The surface this nanobody covered ran from a helix, through a short loop, onto a strand and the loop beyond it, with a stretch near the C-terminus lying alongside. It mixed positively charged side chains with aromatic and aliphatic ones, and it belonged to a bacterial BRCT domain-containing protein.

The target sequence: MRKAYLLVHSETLGSRDQVKAVLNRLPEVLTWRYDLPHSFYILSEADAGTLARRIREESGNKGRFIVTEIASNKYGWLTPESWYLINQKRTKPKS

The starting nanobody, 119 residues long: QVQLVESGGGLVQAGGSLRLSCGASGTSGRFSYMGWYRQASGKQRELVASINSRGNTNYADSVKGRFTISRDNAKNTVYLQMNSLKPEDTAVYYCKAILDLDDIGFSYWGQGTQVTVSS

Computed backbone of the complex, before any changes:
């Protein structure tokens, strides 16, 4: 089952573009969205532990960050595009 | 709606060759990243080879010198030429493509094609 995650990271994990490149290489990452600074929304079928380990490995085994699943108990002021990703959990293969 | 379709898998004897193709439809955009992954029974899916929009390639150590990835941007197609195949190369091979639109990245996967290398 697909889950929506919030990744929040320090600069030691990498710049925005460096973290994008890491996420693009990971088979566990179905899509990502950059919105708030130092953070990404991520769609994945993996659990948080697996996703975090893979991100750290592909980032050179360094850097501070947290990955947490976005629960139903949430609220905020985001763009409609960010809410769509978080709530609809879409990118999926056809068929 | 983006679809990736793999072809070219099959049964081959050790030392033989196969060429995998993965065609993409449903977008006029160029993928920033295309690649091949494989998953052997009981193992995690691993990267085999990747190529970015500038033509820069990356290979898993286990396939260097034997496999060659290439892409045809006009056809939105990525290829994997697999030479000197070994039984260890037996796996389901998956195509992956990435649309990176600056603030959002979409990952697309094909359904996979079986490659079986007999001794």
């Amino acid at each position: 089952m697909r889950k929506a995650y919030l990744l929040v990271h320090s600069e030691t994990l990498g710049s925005r573009d460096q973290v994008k490149a890491v996420l693009n290489r990971l088979p566990e990452v179905l899509t990502w969205r950059y919105d708030l600074p130092h953070s990404f929304y991520i769609l994945s079928e993996a659990d948080a532990g697996t996703l975090a380990r893979r991100i750290r490995e592909e980032s050179g085994n360094k850097g501070r960050f947290i990955v947490t699943e976005i629960a139903s108990n949430k609220y905020g002021w985001l763009t409609p595009e960010s809410w769509y990703l978080i709530n609809q959990k879409r990118t999926k293969p056809k068929s | 709606q983006v679809q990736l379709v793999e072809s070219g898998g099959g049964l081959v004897q050790a030392g033989g060759s196969l060429r995998l193709s993965c065609g993409a439809s449903g977008t006029s955009g160029r993928f920033s990243y295309m690649g091949w992954y494989r998953q052997a029974s009981g193992k995690q899916r691993e990267l085999v080879a990747s190529i970015n929009s500038r033509g820069n390639t990356n290979y898993a150590d286990s396939v260097k010198g034997r496999f060659t990835i290439s892409r045809d941007n006009a056809k939105n197609t990525v290829y994997l030429q697999m030479n000197s195949l070994k039984p260890e190369d037996t796996a389901v091979y998956y195509c992956k493509a990435i649309l990176d639109l600056d603030d959002i990245g979409f990952s697309y996967w094909g359904q996979g094609t079986q490659v079986t290398v007999s001794s």

Residues are numbered sequentially along each chain, without an antibody numbering scheme. Every structure and effect on binding here came from a prediction model, so each is a plausible guess rather than a measurement.

At the start, the binder's CDR3 made most of the contacts. It lay along the target's Leu30 to Tyr34, pairing backbone to backbone, and its aspartates formed salt bridges with the target's Arg16, Lys20 and Arg33. The binder's framework residues Tyr37 and Trp109 rested against the target's Pro27.

The first variant, G105I in CDR3, came out behind the starting design in the prediction. The binder's Gly105 had formed a backbone hydrogen bond with the target's Trp32, and with isoleucine there the model could not place the binder reliably. A branched side chain may not fit where the two backbones run so close.

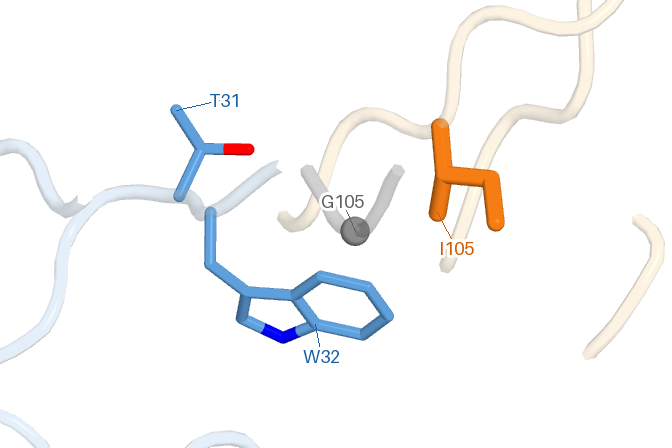
G105I beside the target's Thr31 and Trp32, with the old side chain in gray, the new one in orange and target residues in blue. The close-ups each come from a single predicted structure, whose polar contacts are dashed; the text goes by what most predictions agree on, which may be fewer bonds.

D100K and S107L, made together in CDR3, reduced predicted binding. The binder's Asp100 had formed a salt bridge with the target's Lys20 and touched Trp32, while Ser107 had paired with the backbone of the target's Leu30. The variant had no dependable pose. Facing one lysine with another is a plausible cause, but the bulkier leucine could also have contributed.

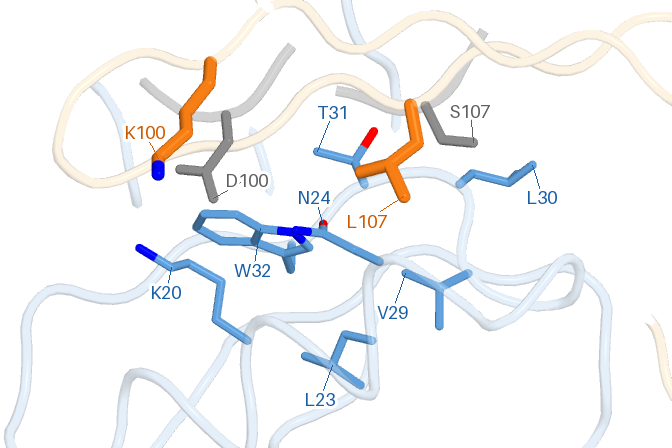
S107L and D100K, with target residues including Lys20, Leu30 and Trp32.

On its own, S107A was predicted to be beneficial and became the best design so far. Alanine kept both the backbone hydrogen bond and the close contact with the target's Leu30. The serine hydroxyl was apparently dispensable, and a small nonpolar group may suit a leucine neighbour better.

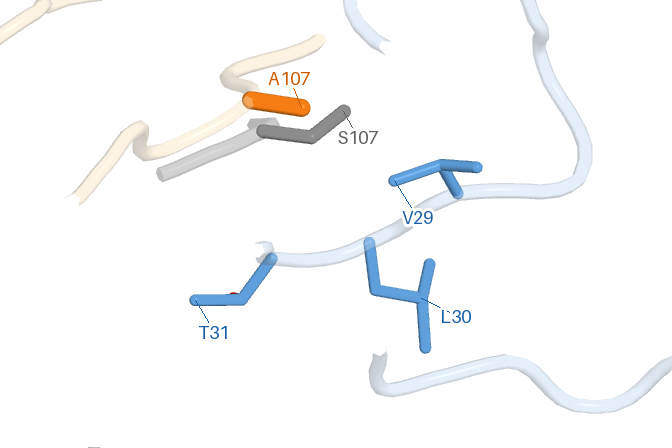
S107A next to the target's Val29, Leu30 and Thr31.

With G105Y, predicted affinity decreased sharply. Where the binder's glycine had bonded to the backbone of the target's Trp32, tyrosine left the model without a credible complex. An aromatic ring might seem a natural partner for tryptophan, but there was probably no room for one.

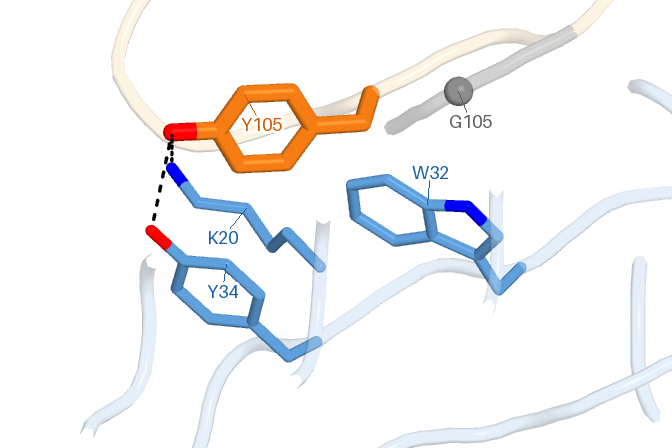
G105Y with the target's Lys20, Trp32 and Tyr34.

Predicted binding was essentially unchanged by D102N, also in CDR3, so the aspartate stayed. Asparagine kept a hydrogen bond from its backbone to the target's Arg16, but lost the salt bridge to that arginine and the hydrogen bond to Lys20. This suggests that the charge pair contributed little.

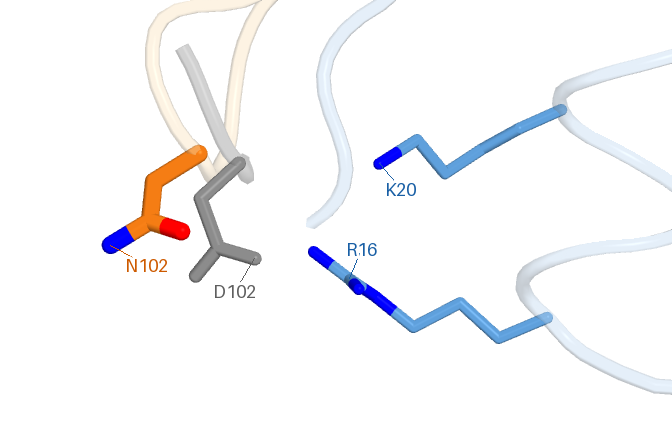
D102N near the target's Arg16 and Lys20.

G105F came out far behind in the prediction. Again no trustworthy pose emerged once the glycine opposite the target's Trp32 was replaced. Phenylalanine lacks tyrosine's hydroxyl, so the trouble was more likely bulk, or the loss of glycine's backbone freedom, than polarity.

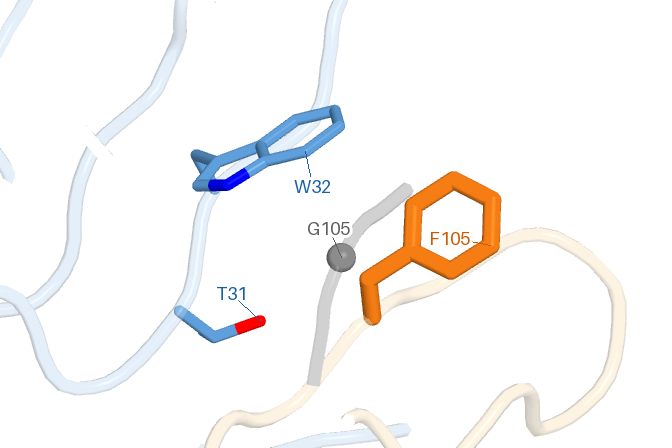
G105F alongside the target's Thr31 and Trp32.

Pairing Y33Q in CDR1 with D100N in CDR3 was predicted to be strongly deleterious. In the best design so far, the binder's Tyr33 leaned on the target's Asn24 and Arg25, and Asp100 bridged to Lys20. The variant gave up an aromatic ring and a negative charge at once, and its placement became uncertain. Either loss could have been responsible.

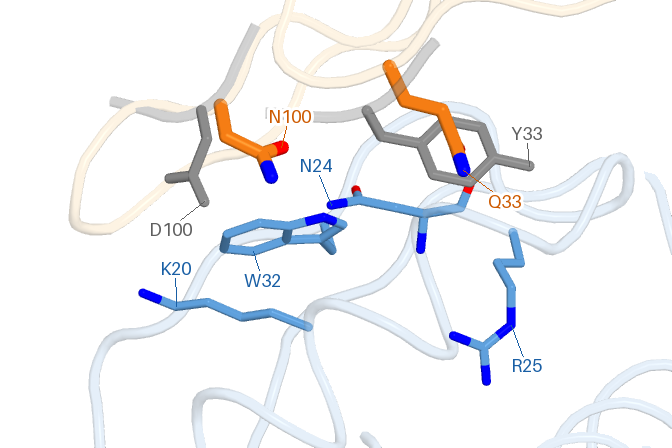
D100N and Y33Q, with the target's Lys20, Asn24, Arg25 and Trp32.

Predicted affinity increased with I98V, which was carried forward. This CDR3 residue sat against the target's Asn24 both before and after losing one carbon. The shorter side chain may have fitted more comfortably, though the contacts themselves did not explain the gain.

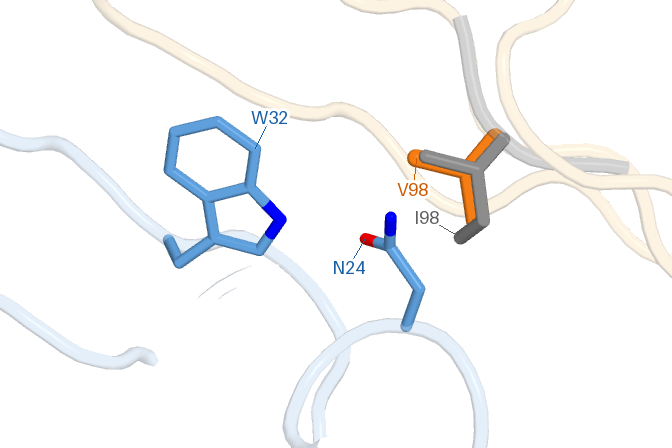
I98V beside the target's Asn24 and Trp32.

K96Y, at the base of CDR3, was predicted to be neutral and was not kept. The binder's lysine had donated hydrogen bonds to the backbone of the target's Asn24 and Leu26. Tyrosine held on to Leu26 and added contact with Pro27. Elsewhere, the binder's Ser32 and Asp100 picked up hydrogen bonds to the target's Asn24, and Phe106 reached its Thr31. The gains and the loss seem to have cancelled out.

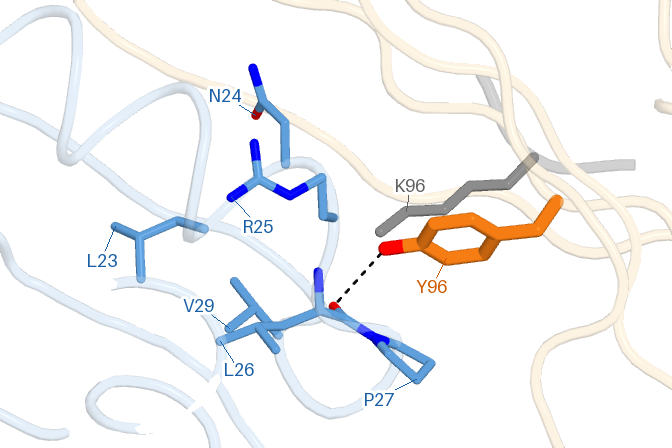
K96Y and the target's residues from Leu23 to Pro27, plus Val29.

D100E improved predicted binding and gave a new best design so far. Glutamate preserved the salt bridge with the target's Lys20 and the contact with Trp32. New contacts also appeared between the binder's Leu47 and the target's Arg25, and between the binder's Asp103 and the target's Tyr34. The extra methylene may have let the charges meet while the rest of the binder settled more closely.

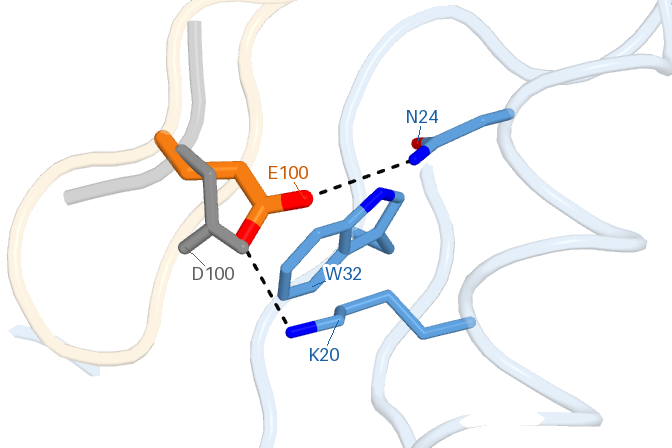
D100E with the target's Lys20, Asn24 and Trp32.

The combination of Y33F and E100P was predicted to diminish binding severely. The model found no convincing arrangement to replace the one in which the binder's Tyr33 met the target's Asn24 and Arg25, and Glu100 met Lys20 and Trp32. Proline removes the charge and constrains the backbone, making it the likelier culprit, although neither substitution was tested alone.

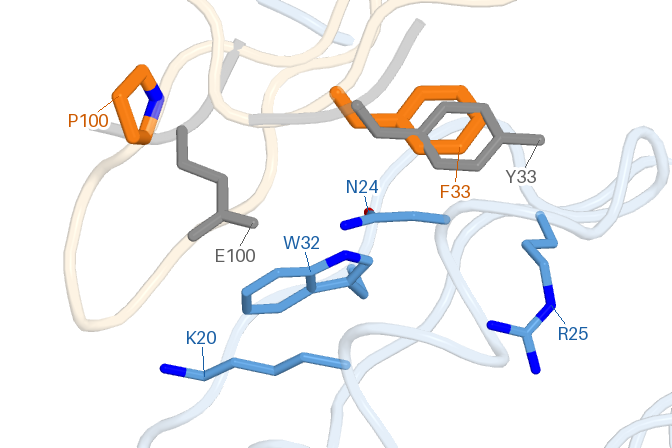
Y33F and E100P amid the target's Lys20, Asn24, Arg25 and Trp32.

V98I with G105L also fell far behind in the prediction. The binder's Val98 had touched the target's Asn24 and Gly105 had paired with its Trp32, but the variant could not be docked with any certainty. Isoleucine at 98 had been compatible with a pose earlier, so suspicion fell mainly on another large residue at 105.

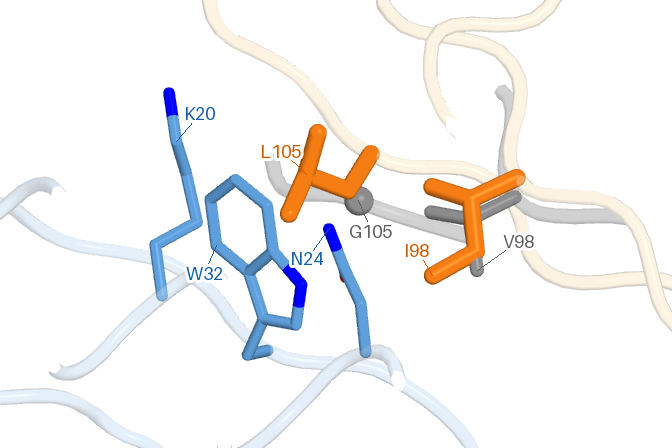
G105L and V98I laid onto the earlier design's pose, with the target's Lys20, Asn24 and Trp32.

N52S in CDR2 left predicted binding about where it was, and was not adopted. Neither asparagine nor serine made a persistent contact with the target, which probably explains the indifference.

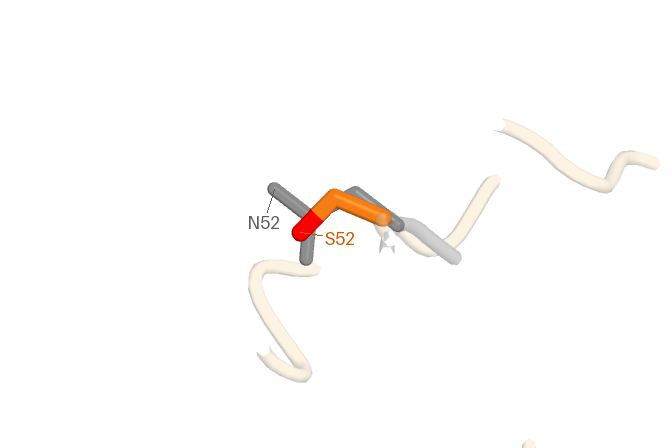
N52S, with no target residue close enough to be drawn.

Y33L and D103A together came out ahead in the prediction, and both were retained. The binder's Leu33 touched the target's Asn24 and Arg25 as tyrosine had, and Ala103 kept the backbone hydrogen bond and contact with the target's Tyr34. The binder's Asn58 also took over from Leu47 against the target's Arg25. By this stage Asp103 no longer showed its original salt bridge with the target's Arg33, so its charge may have been expendable. The credit could not be divided between the two substitutions.

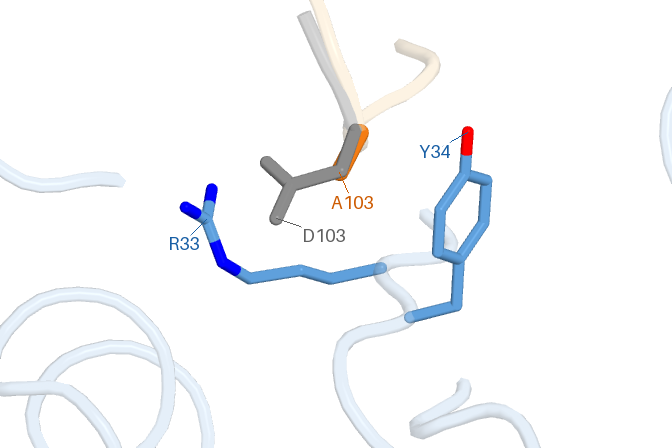
D103A next to the target's Arg33 and Tyr34.

I104T in CDR3 was predicted to boost binding, and it joined the best design so far. Isoleucine had rested against the target's Thr31, Arg33 and Thr91. Threonine kept only Arg33, but added a hydrogen bond to it. The binder's Leu101 and Phe106 gained contacts with the target's Pro93 and Lys92 respectively, and the backbone of Asp102 bonded to the target's Arg33, while Glu100 lost a hydrogen bond to its Asn24. A smaller, polar residue seems to have suited the arginine and let the loop draw nearer the target's C-terminal stretch.

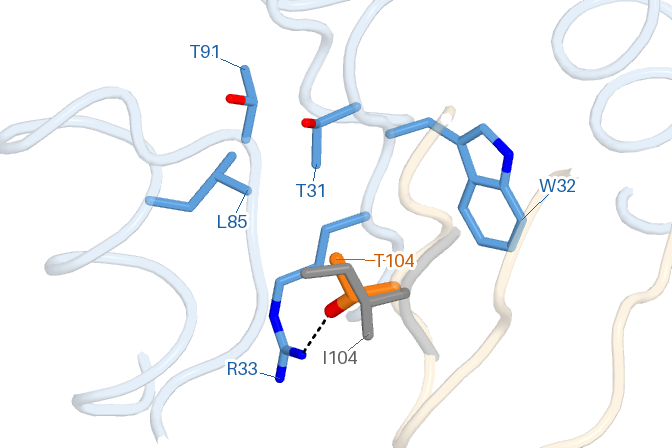
I104T among the target's Thr31, Trp32, Arg33, Leu85 and Thr91.

Predicted affinity decreased with K96R. Arginine kept lysine's hydrogen bonds to the backbone of the target's Asn24 and Leu26, added one to Val29 and touched Pro27. The binder's Glu100 also regained its bond to the target's Asn24. These contacts did not account for the decline, a reminder that a busier interface need not be a better one.

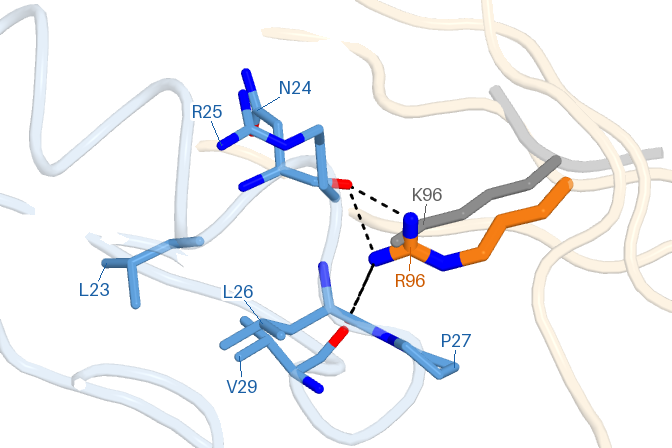
K96R facing the target's Leu23 to Pro27 and Val29.

D102T and F106Y, both in CDR3, were predicted to be neutral as a pair and were left out. Threonine made the same backbone hydrogen bond to the target's Arg33 as aspartate had. Tyrosine covered the same target residues as phenylalanine, namely Thr31, Thr91, Lys92 and Pro93, and its hydroxyl found no evident partner.

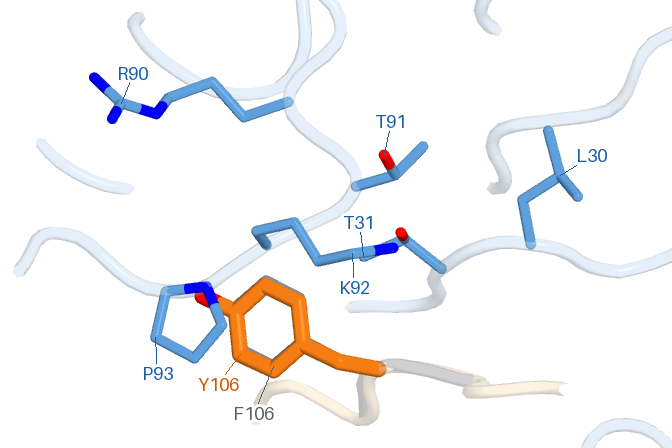
F106Y with target residues including Thr31, Thr91, Lys92 and Pro93.

Predicted binding was greatly reduced by V98P with T104S. Proline still touched the target's Asn24, serine still bonded to its Arg33, and the binder's Glu100 gained a hydrogen bond to Asn24. Farther off, however, the binder's Asn58, Leu101 and Phe106 lost contact with the target's Arg25, Pro93 and Lys92 respectively. Proline's rigid backbone or the loss of threonine's methyl group, or both, may have shifted the loop.

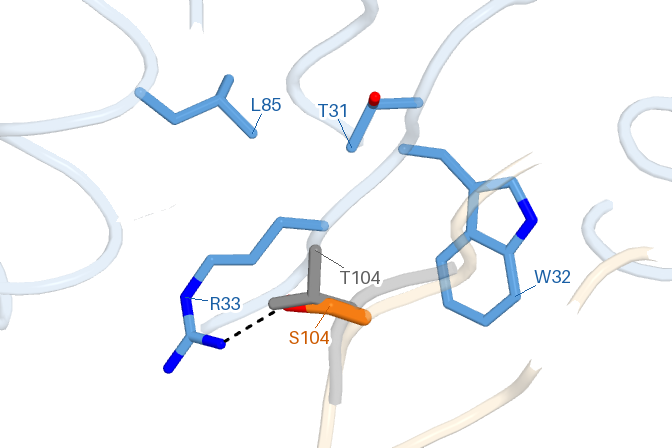
T104S near the target's Thr31, Trp32, Arg33 and Leu85.

The best design overall was therefore the one reached with I104T, carrying Y33L, I98V, D100E, D103A, I104T and S107A. It came out far ahead of the start in the prediction, with a confidently modelled interface.

Its sequence: QVQLVESGGGLVQAGGSLRLSCGASGTSGRFSLMGWYRQASGKQRELVASINSRGNTNYADSVKGRFTISRDNAKNTVYLQMNSLKPEDTAVYYCKAVLELDATGFAYWGQGTQVTVSS

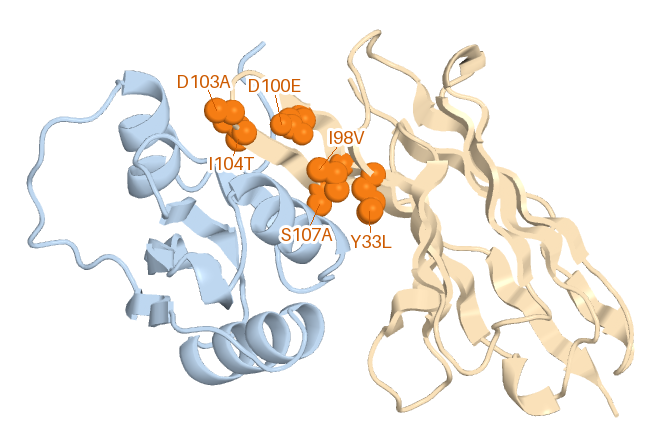
The final complex, with the target in pale blue, the binder in pale orange and the side chains that differ from the start as orange spheres.

Against this target, the predictions favored a CDR3 that paired its backbone with the strand and adjoining loop, with binder positions 103, 105 and 107 meeting the target's Tyr34, Trp32 and Leu30. Small residues suited all three: alanine, glycine and alanine. Between them, the favored design placed threonine at 104 to hydrogen bond with the target's Arg33, and an aromatic ring at 106 against its Thr31 and Thr91 to Pro93.

On the helix side, the predictions favored glutamate at binder position 100 for the target's Lys20, and valine at 98 beside its Asn24, which the binder's Leu33 also touched. Position 96 donated hydrogen bonds to the target's backbone, with lysine or tyrosine preferred over arginine. The binder's Tyr37 and Trp109 covered the target's Pro27, though neither was varied, while positions 52 and 102 tolerated the changes tried.

The clearest thing to avoid was a large side chain at binder position 105. Variants that removed the negative charge at 100, or put proline at 98 or 100, also fared poorly in the predictions, although each carried a second substitution that may share the blame.